Designing a minibinder against Cas2

The target is the bacterial CRISPR-associated protein Cas2.

Target sequence: MACYIVTFEVKDPAKLTSLIEGLKSYGSYCPVNASTWAIITSNTAVQIRDHLMSLIDINDRLFVVRSGAEAAWRNAYGQVHTDWLKKYL

Starting binder sequence: SSERLEELLEIAEGWIEYAYILFEDSGNISAYRLFRDKFQKAAEEALEEGLSVEEYSDKMYDLFFIIIDEFFANADFGPSDSSSSSSSSSQ

Backbone model:
Amino acid sequence: MACYIVTFEVKDPAKLTSLIEGLKSYGSYCPVNASTWAIITSNTAVQIRDHLMSLIDINDRLFVVRSGAEAAWRNAYGQVHTDWLKKYL
Amino acid sequence: SSERLEELLEIAEGWIEYAYILFEDSGNISAYRLFRDKFQKAAEEALEEGLSVEEYSDKMYDLFFIIIDEFFANADFGPSDSSSSSSSSSQ
Repeated sequence: MACYIVTFEVKDPAKLTSLIEGLKSYGSYCPVNASTWAIITSNTAVQIRDHLMSLIDINDRLFVVRSGAEAAWRNAYGQVHTDWLKKYL
Repeated sequence: SSERLEELLEIAEGWIEYAYILFEDSGNISAYRLFRDKFQKAAEEALEEGLSVEEYSDKMYDLFFIIIDEFFANADFGPSDSSSSSSSSSQ
């Protein structure tokens, strides 16, 4: 299981909602901001990209990166999110 | 035409739907109605600007991200780890 950071620019909000449902389908997830979510999965970055890209338009933007050994953030949405990021990011 | 108006309204409704999800999953659902009212007012005003569907879509995208920041600027007062996360006091 690894933590992945997924950031996106999706023009059509209906497809953005589908993308978020796709992100939540991994079972463990955390919104970082309105265009960036973190997930936990045993899938690879390529598998995540291929899954999520099927949900959005060809010209939308999608970036998937596995979290490293170090991370920092400011103004997480709340304590639940802060705790999640401290544990898994 | 009514088809064009329906298409514009669907764009705005889509952002309102995503906002609901974001406010719920960020733990700030109590602010959702205030966001919706503000966004909806701006979206209605934009209907009067004579924008193409593409221009309206671009404007709703930009407005969403501008307005959403206003609602989340104070969502986290920065958990100041003034001490280690091992604060013990059981009560």

All structures and outcomes here come from computer prediction rather than measurement, and real binding may differ.

The first mutant changes the binder's isoleucine 11 to phenylalanine and tyrosine 18 to glutamate. It is predicted to be very harmful, and no reliable complex emerges. In the starting design, Ile11 grazes the target's Pro13, while Tyr18, on the same first helix, lies against the target's Leu16 and Ile20 and hydrogen-bonds to its Ala34 backbone. A charge probably suits this greasy patch poorly, though either replacement could be responsible.

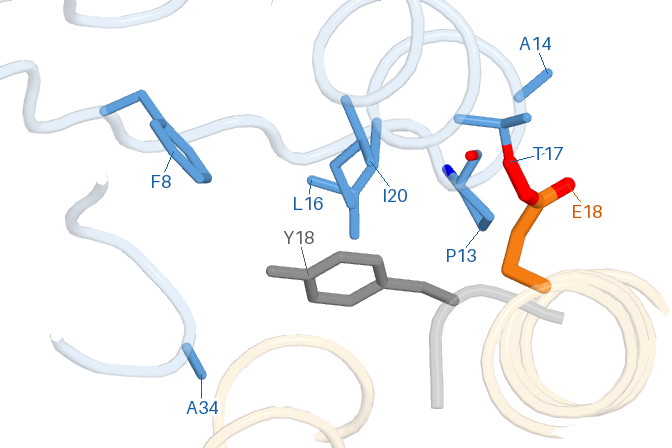
Tyrosine 18 to glutamate near the target's Leu16, Ile20 and Ala34, with the old side chain gray, the new one orange and target residues blue. Here and below, any dashes link polar atoms that lie close in one sampled model; the text counts only contacts that most of the models share.

Changing tyrosine 18 to valine is predicted to boost binding. Valine gives up the hydrogen bond and sits against the target's Pro13 and Leu16. The binder settles differently: its Leu22 trades the target's Ala34 and Tyr77 for Ile20, and its Ile21 backbone and Asp25 gain hydrogen bonds to the target's Lys24 and Tyr29, respectively. A compact nonpolar side chain may let the helix seat better. This mutant becomes the current lead.

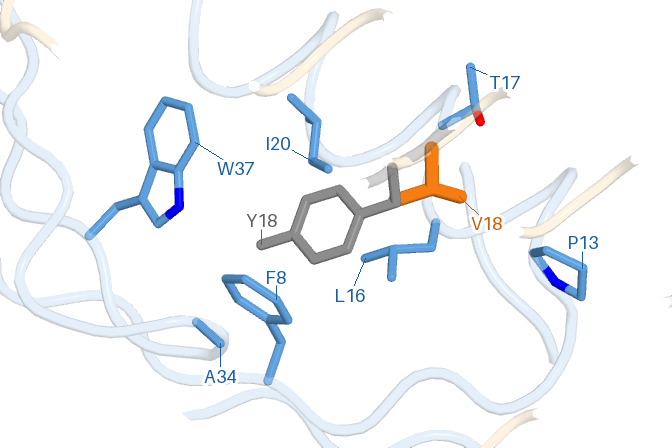
Tyrosine 18 to valine, with the target's Pro13, Leu16 and Ile20.

Replacing phenylalanine 72 with tyrosine, in the binder's third helix, is predicted to be harmless, with no gain. Both rings touch the target's Ala34 and Tyr77, and the added hydroxyl finds no new partner. The current lead keeps phenylalanine.

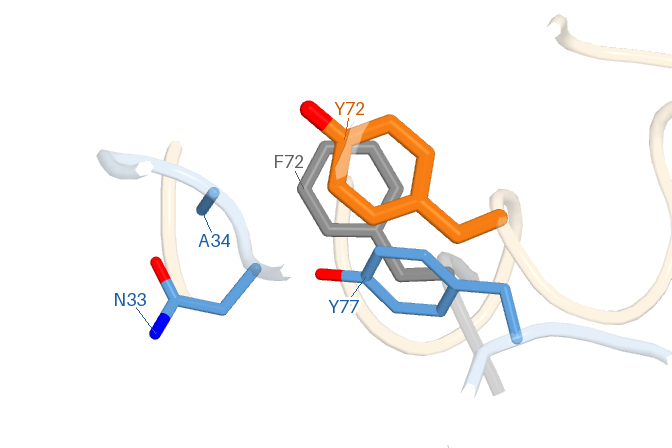
Phenylalanine 72 to tyrosine beside the target's Ala34 and Tyr77.

Isoleucine 11 to leucine, tryptophan 15 to serine and glycine 78 to glutamine together give a large predicted loss, leaving the binder without a dependable placement. In the current lead, Trp15 covers the target's Pro13 and Leu16, whereas Ile11 and the loop residue Gly78 only brush the target. Losing the large ring is a plausible cause, but its effect is not isolated.

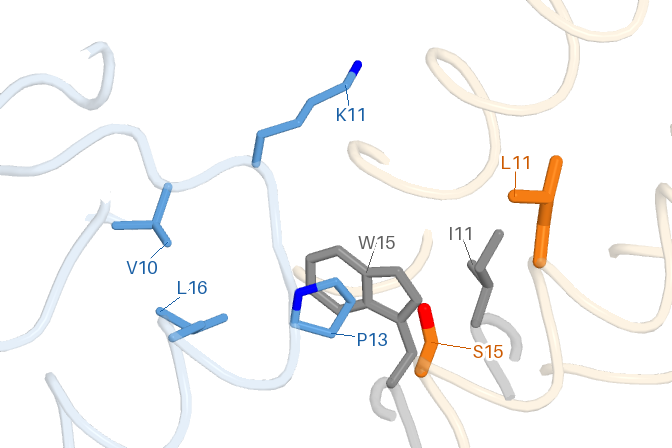
Tryptophan 15 to serine and isoleucine 11 to leucine, near the target's Pro13 and Leu16.

The next mutant combines valine 18 to methionine, tyrosine 61 to tryptophan and serine 80 to isoleucine. It underperforms badly in silico, with no trustworthy binding mode. Two replacements add bulk where the binder already meets the target, at Pro13 and Leu16 for Val18 and at Lys11 for Tyr61. The third removes the Ser80 hydroxyl that bonds to the target's Gly27 backbone. Any of these could matter.

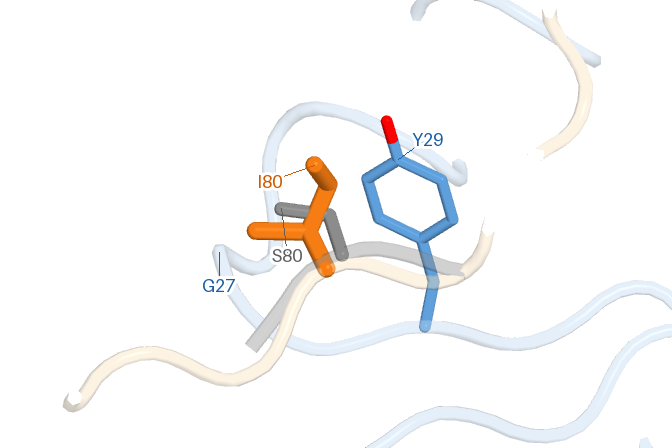
Serine 80 to isoleucine, with the target's Gly27 and Tyr29.

Valine 18 to phenylalanine, isoleucine 68 to threonine and aspartate 81 to glycine are predicted to diminish binding sharply, and the complex is too uncertain to interpret. The mutant restores a ring at position 18, puts a polar group where Ile68 skims the target's Ala34, and removes Asp81's salt bridge to the target's Lys87 and hydrogen bond to its Tyr88. The blame cannot be divided among them.

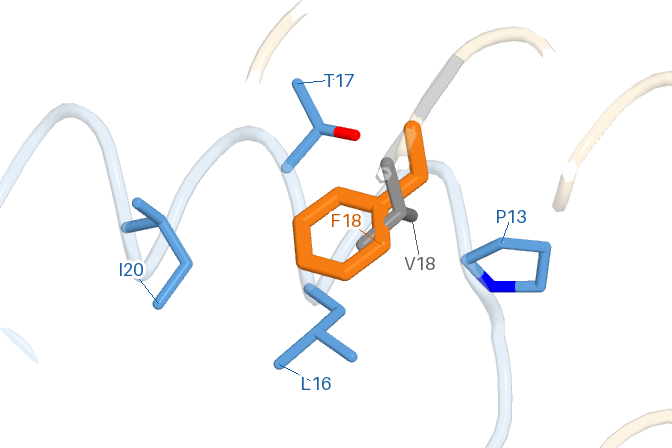
Valine 18 to phenylalanine by the target's Pro13, Leu16 and Ile20.

Changing tyrosine 61 to aspartate and phenylalanine 65 to valine brings a predicted loss. Both sit in the binder's third helix, where Tyr61 rests against the target's Lys11 and Phe65 against its Ala34. Aspartate only grazes Val10 and Lys11 despite its complementary charge, and valine makes no lasting contact. The shorter side chains apparently lack the reach.

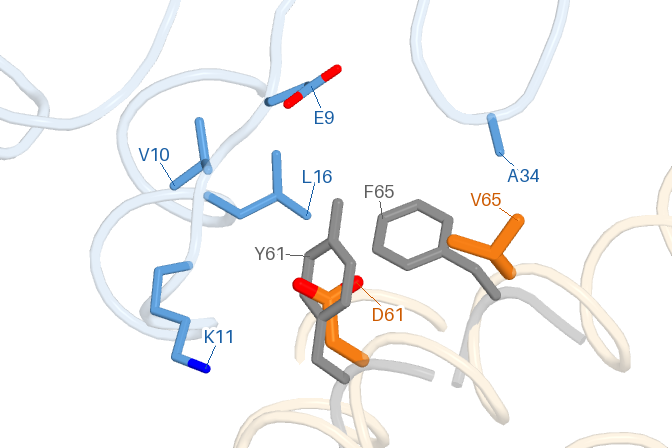
Tyrosine 61 to aspartate and phenylalanine 65 to valine, with the target's Val10, Lys11 and Ala34.

Aspartate 25 to glutamate, in the binder's first helix, yields a large predicted gain. Like aspartate, glutamate forms a salt bridge with the target's Lys24 and a hydrogen bond to its Tyr29. It also nestles against both and against Trp37, and its backbone bonds to the target's His81. The extra methylene probably lets the acid keep its partners while burying more surface, although the whole binder also adopts a different orientation. This mutant is the new current lead.

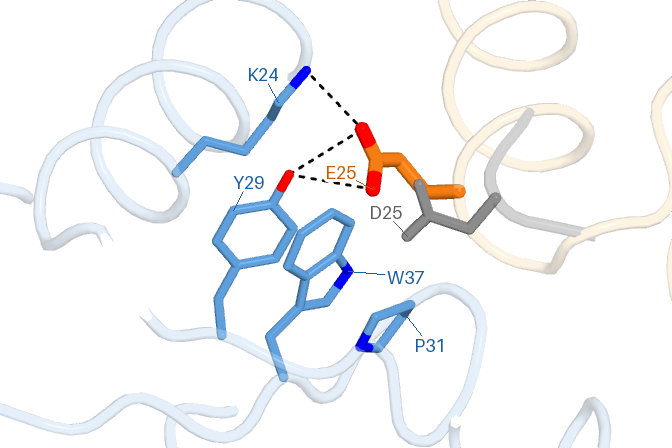
Aspartate 25 to glutamate among the target's Lys24, Tyr29 and Trp37, with the old binder overlaid on the new pose.

Valine 18 to histidine with tyrosine 61 to glutamate is predicted to be very harmful. The binder moves, and His18 meets the target's Leu16 and Ile20 instead of Pro13 and Leu16. Glu61 forms a salt bridge with the target's Lys11, which does not rescue the mutant. A polar ring on the nonpolar patch and the loss of the tyrosine ring are both possible causes.

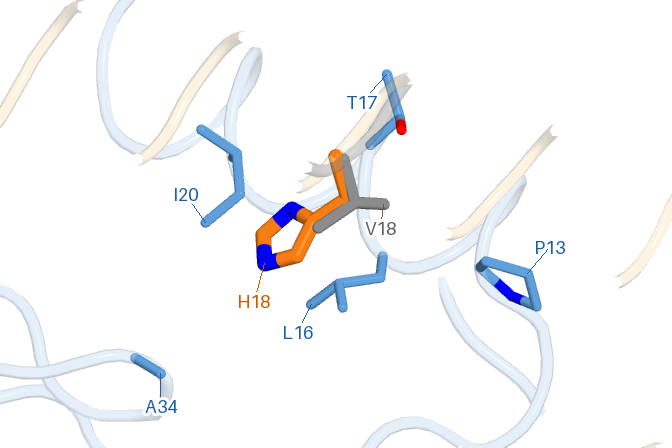
Valine 18 to histidine near the target's Pro13, Leu16 and Ile20.

With isoleucine 21 changed to glutamine, the binder underperforms in silico. Isoleucine leans on the target's Thr17, while glutamine touches its Ile20 and hydrogen-bonds to its Glu21 as the binder slides. An exposed hydrogen bond competes with water, so it may not repay the lost nonpolar contact.

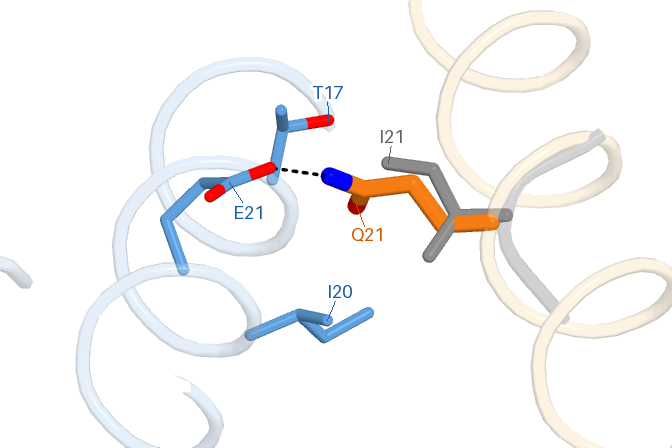
Isoleucine 21 to glutamine, with the target's Thr17, Ile20 and Glu21.

Asparagine 28 to histidine and aspartate 76 to methionine are together predicted to be helpful. Neither original residue holds a persistent contact. His28, in a binder loop, now lies against the target's Tyr77 and hydrogen-bonds to its backbone, while Met76 still has no regular partner. Histidine offers the visible explanation, but removing a negative charge could also contribute. Both replacements join the current lead.

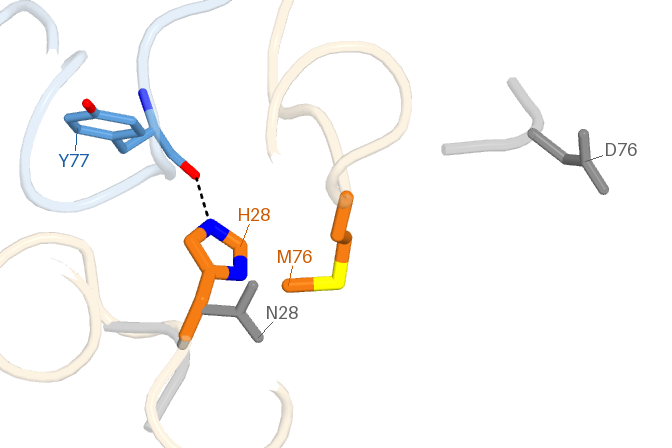
Asparagine 28 to histidine and aspartate 76 to methionine, shown with the target's Tyr77.

Proline 79 to lysine leaves predicted binding essentially unchanged. Neither residue at this binder loop position stays in touch with the target, which may explain the indifference. Proline remains.

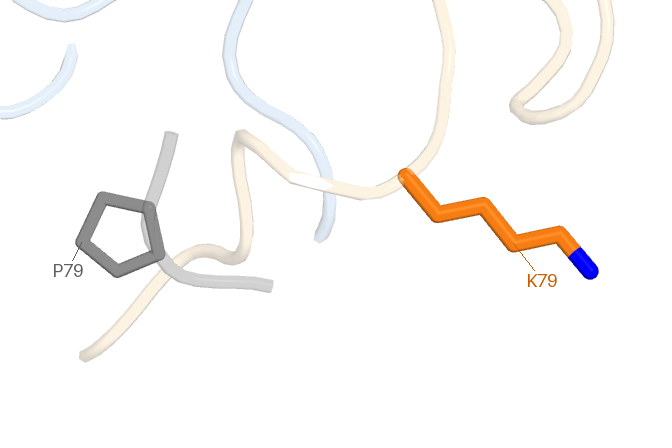
Proline 79 to lysine, with the old binder overlaid on the new pose and no target residue near enough to draw.

Isoleucine 68 to phenylalanine is neutral in silico. The ring makes firmer contact with the target's Ala34 than isoleucine does, but the binder's Leu22 loses its hold on that same residue. One contact seems to substitute for another, and the current lead stands.

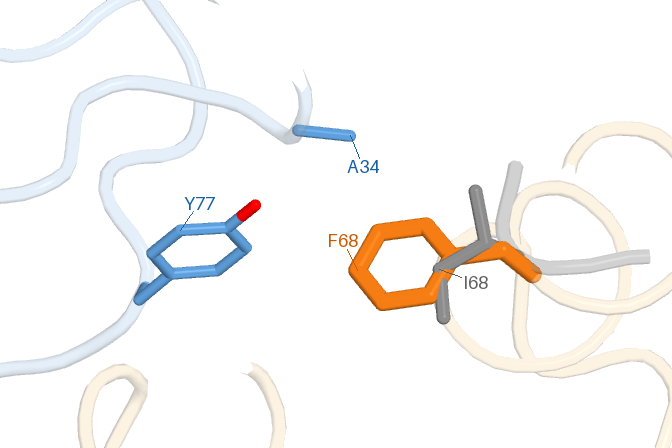
Isoleucine 68 to phenylalanine beside the target's Ala34 and Tyr77.

Glycine 14 to glutamate with leucine 22 to glutamine is predicted to be harmless but no better. Glu14 touches the target's Pro13 more fully, yet brings its charge near the target's similarly charged Asp12. Leu22 contacts the target's Ala34 and Tyr77 in the current lead, whereas Gln22 keeps only Ala34 and adds a hydrogen bond to its backbone. The binder's Met76 also reaches the target's Asn75. Gains and costs may cancel, and neither replacement is adopted here.

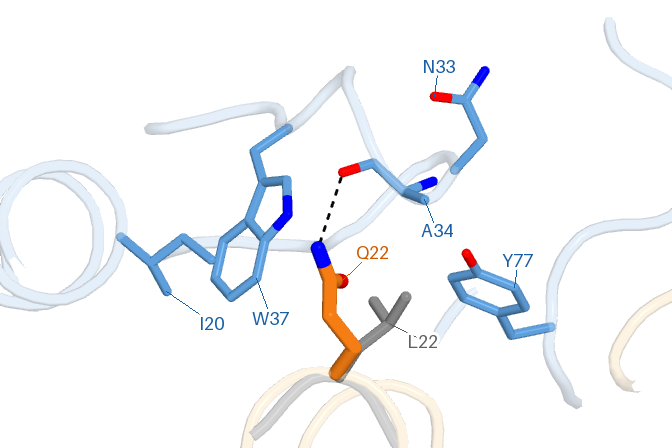
Leucine 22 to glutamine, with the target's Ile20, Ala34 and Tyr77.

Tyrosine 61 to threonine is predicted to diminish binding. Threonine scarcely reaches the target's Lys11, against which tyrosine lies. Because this replacement is made alone, it shows that position 61 matters in the model, probably because a broad ring covers the hydrocarbon stretch of the lysine side chain.

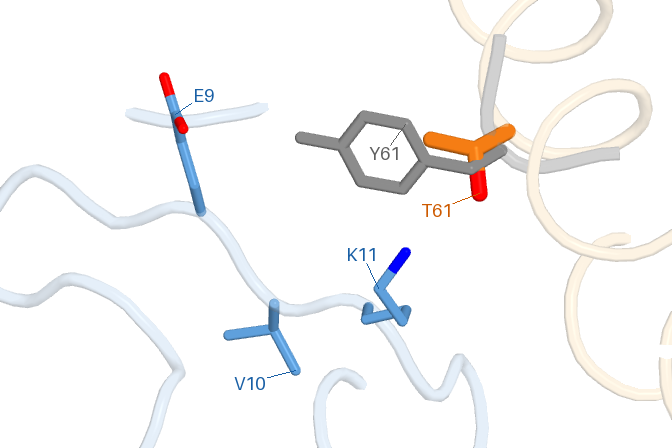
Tyrosine 61 to threonine next to the target's Lys11.

A mutant carrying leucine 22 to glycine, phenylalanine 72 to isoleucine and serine 80 to aspartate suffers a large predicted loss. All three positions lose their steady contacts: Leu22 with the target's Ala34 and Tyr77, Phe72 with Tyr77, and Ser80 a backbone hydrogen bond with the target's Asn75. Uncovering Tyr77 from two directions is likely costly, and glycine may also weaken the first helix.

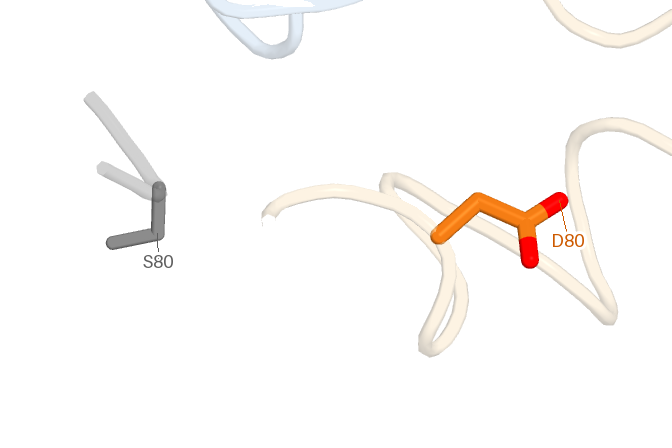
Serine 80 to aspartate, with the old binder overlaid on the new pose and no target residue within drawing range.

Leucine 22 to glutamine, isoleucine 68 to phenylalanine and phenylalanine 72 to methionine make a mutant that outperforms the current lead in silico. Gln22 gives up the target's Tyr77 but touches its Ile20 and Ala34 and bonds to the Ala34 backbone. Phe68 closes in on Ala34, and Met72 maintains the contact with Tyr77. As the binder adjusts, its Met76 reaches the target's Asn75 and Tyr77. Gln22 and Phe68 each appear in earlier neutral mutants, so the gain may come from methionine or from the combination. All three enter the current lead.

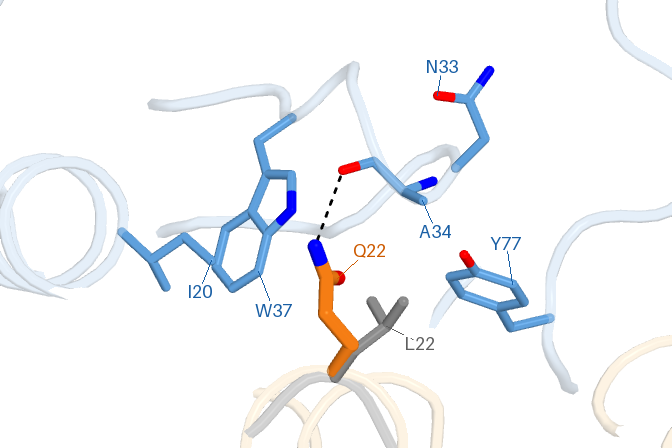
Leucine 22 to glutamine among the target's Ile20, Ala34, Trp37 and Tyr77.

Methionine 76 to isoleucine makes little predicted difference. The binder repositions, and isoleucine keeps the contact with the target's Tyr77 while losing Asn75, suggesting that the latter is dispensable for this side chain. Methionine stays.

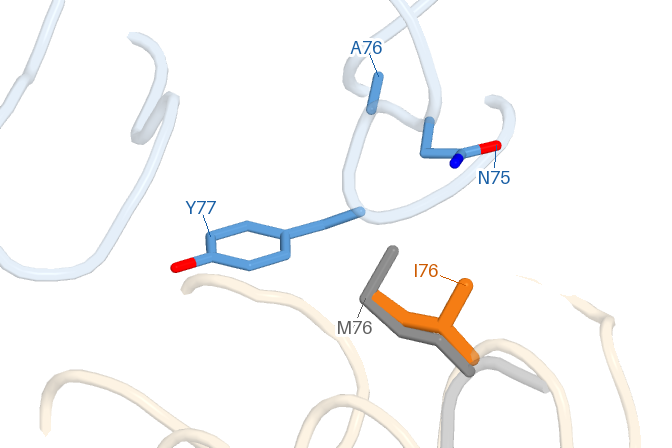
Methionine 76 to isoleucine near the target's Asn75 and Tyr77.

Glycine 27 to glutamine brings neither a predicted gain nor a loss. Glycine, in a binder loop, only skims the target's His81, whereas glutamine rests against Val80 and His81. Meanwhile the binder's Gln22 loses the target's Ile20, perhaps offsetting the added surface. The replacement is not kept.

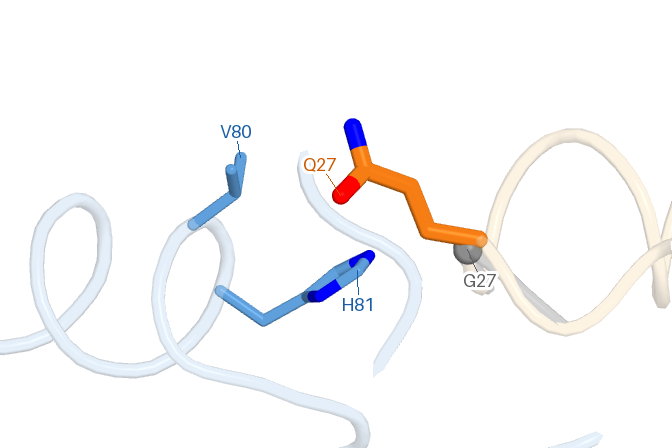
Glycine 27 to glutamine, with the target's Val80 and His81.

The best design overall carries Val18, Gln22, Glu25, His28, Phe68, Met72 and Met76. It far outperforms the starting binder in silico, and its interface is modelled with confidence.

Final binder sequence: SSERLEELLEIAEGWIEVAYIQFEESGHISAYRLFRDKFQKAAEEALEEGLSVEEYSDKMYDLFFIIFDEFMANAMFGPSDSSSSSSSSSQ

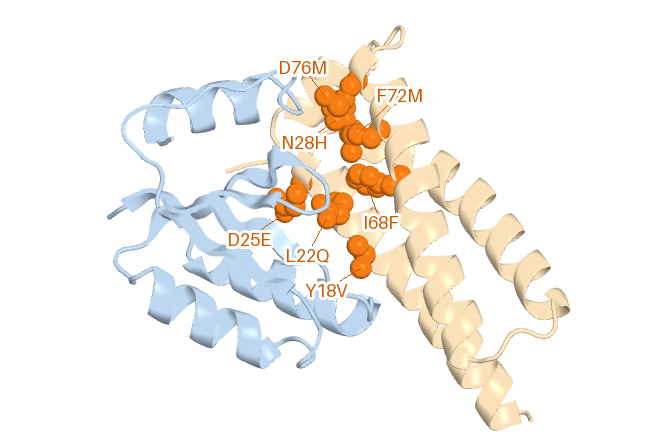
The final complex, with the target pale blue, the binder pale orange and side chains that differ from the start as orange spheres.

The predictions favor nonpolar cover for the target's Pro13 and Leu16, supplied by the binder's Trp15 and a compact Val18, with Ile21 kept nonpolar nearby. At position 25 they strongly prefer glutamate to aspartate, pairing with the target's Lys24 and Tyr29 while lying against Trp37. The target's Lys11 is best served by the binder's Tyr61 ring alongside a salt bridge from Asp58. Around the target's Ala34, the favored arrangement is phenylalanines at 65 and 68 with a backbone hydrogen bond from Gln22. The target's Tyr77 takes contacts from Ser26, Met72 and Met76, plus a backbone hydrogen bond from His28.

The predictions argue against threonine at 61 and glutamine at 21. Less certainly, since these occur only in combinations, they disfavor bulky or charged replacements for Val18, acids at 61, and stripping down the side chains at 15, 22 or 65. A new salt bridge or hydrogen bond does not by itself ensure a predicted gain, especially when it costs an existing nonpolar contact.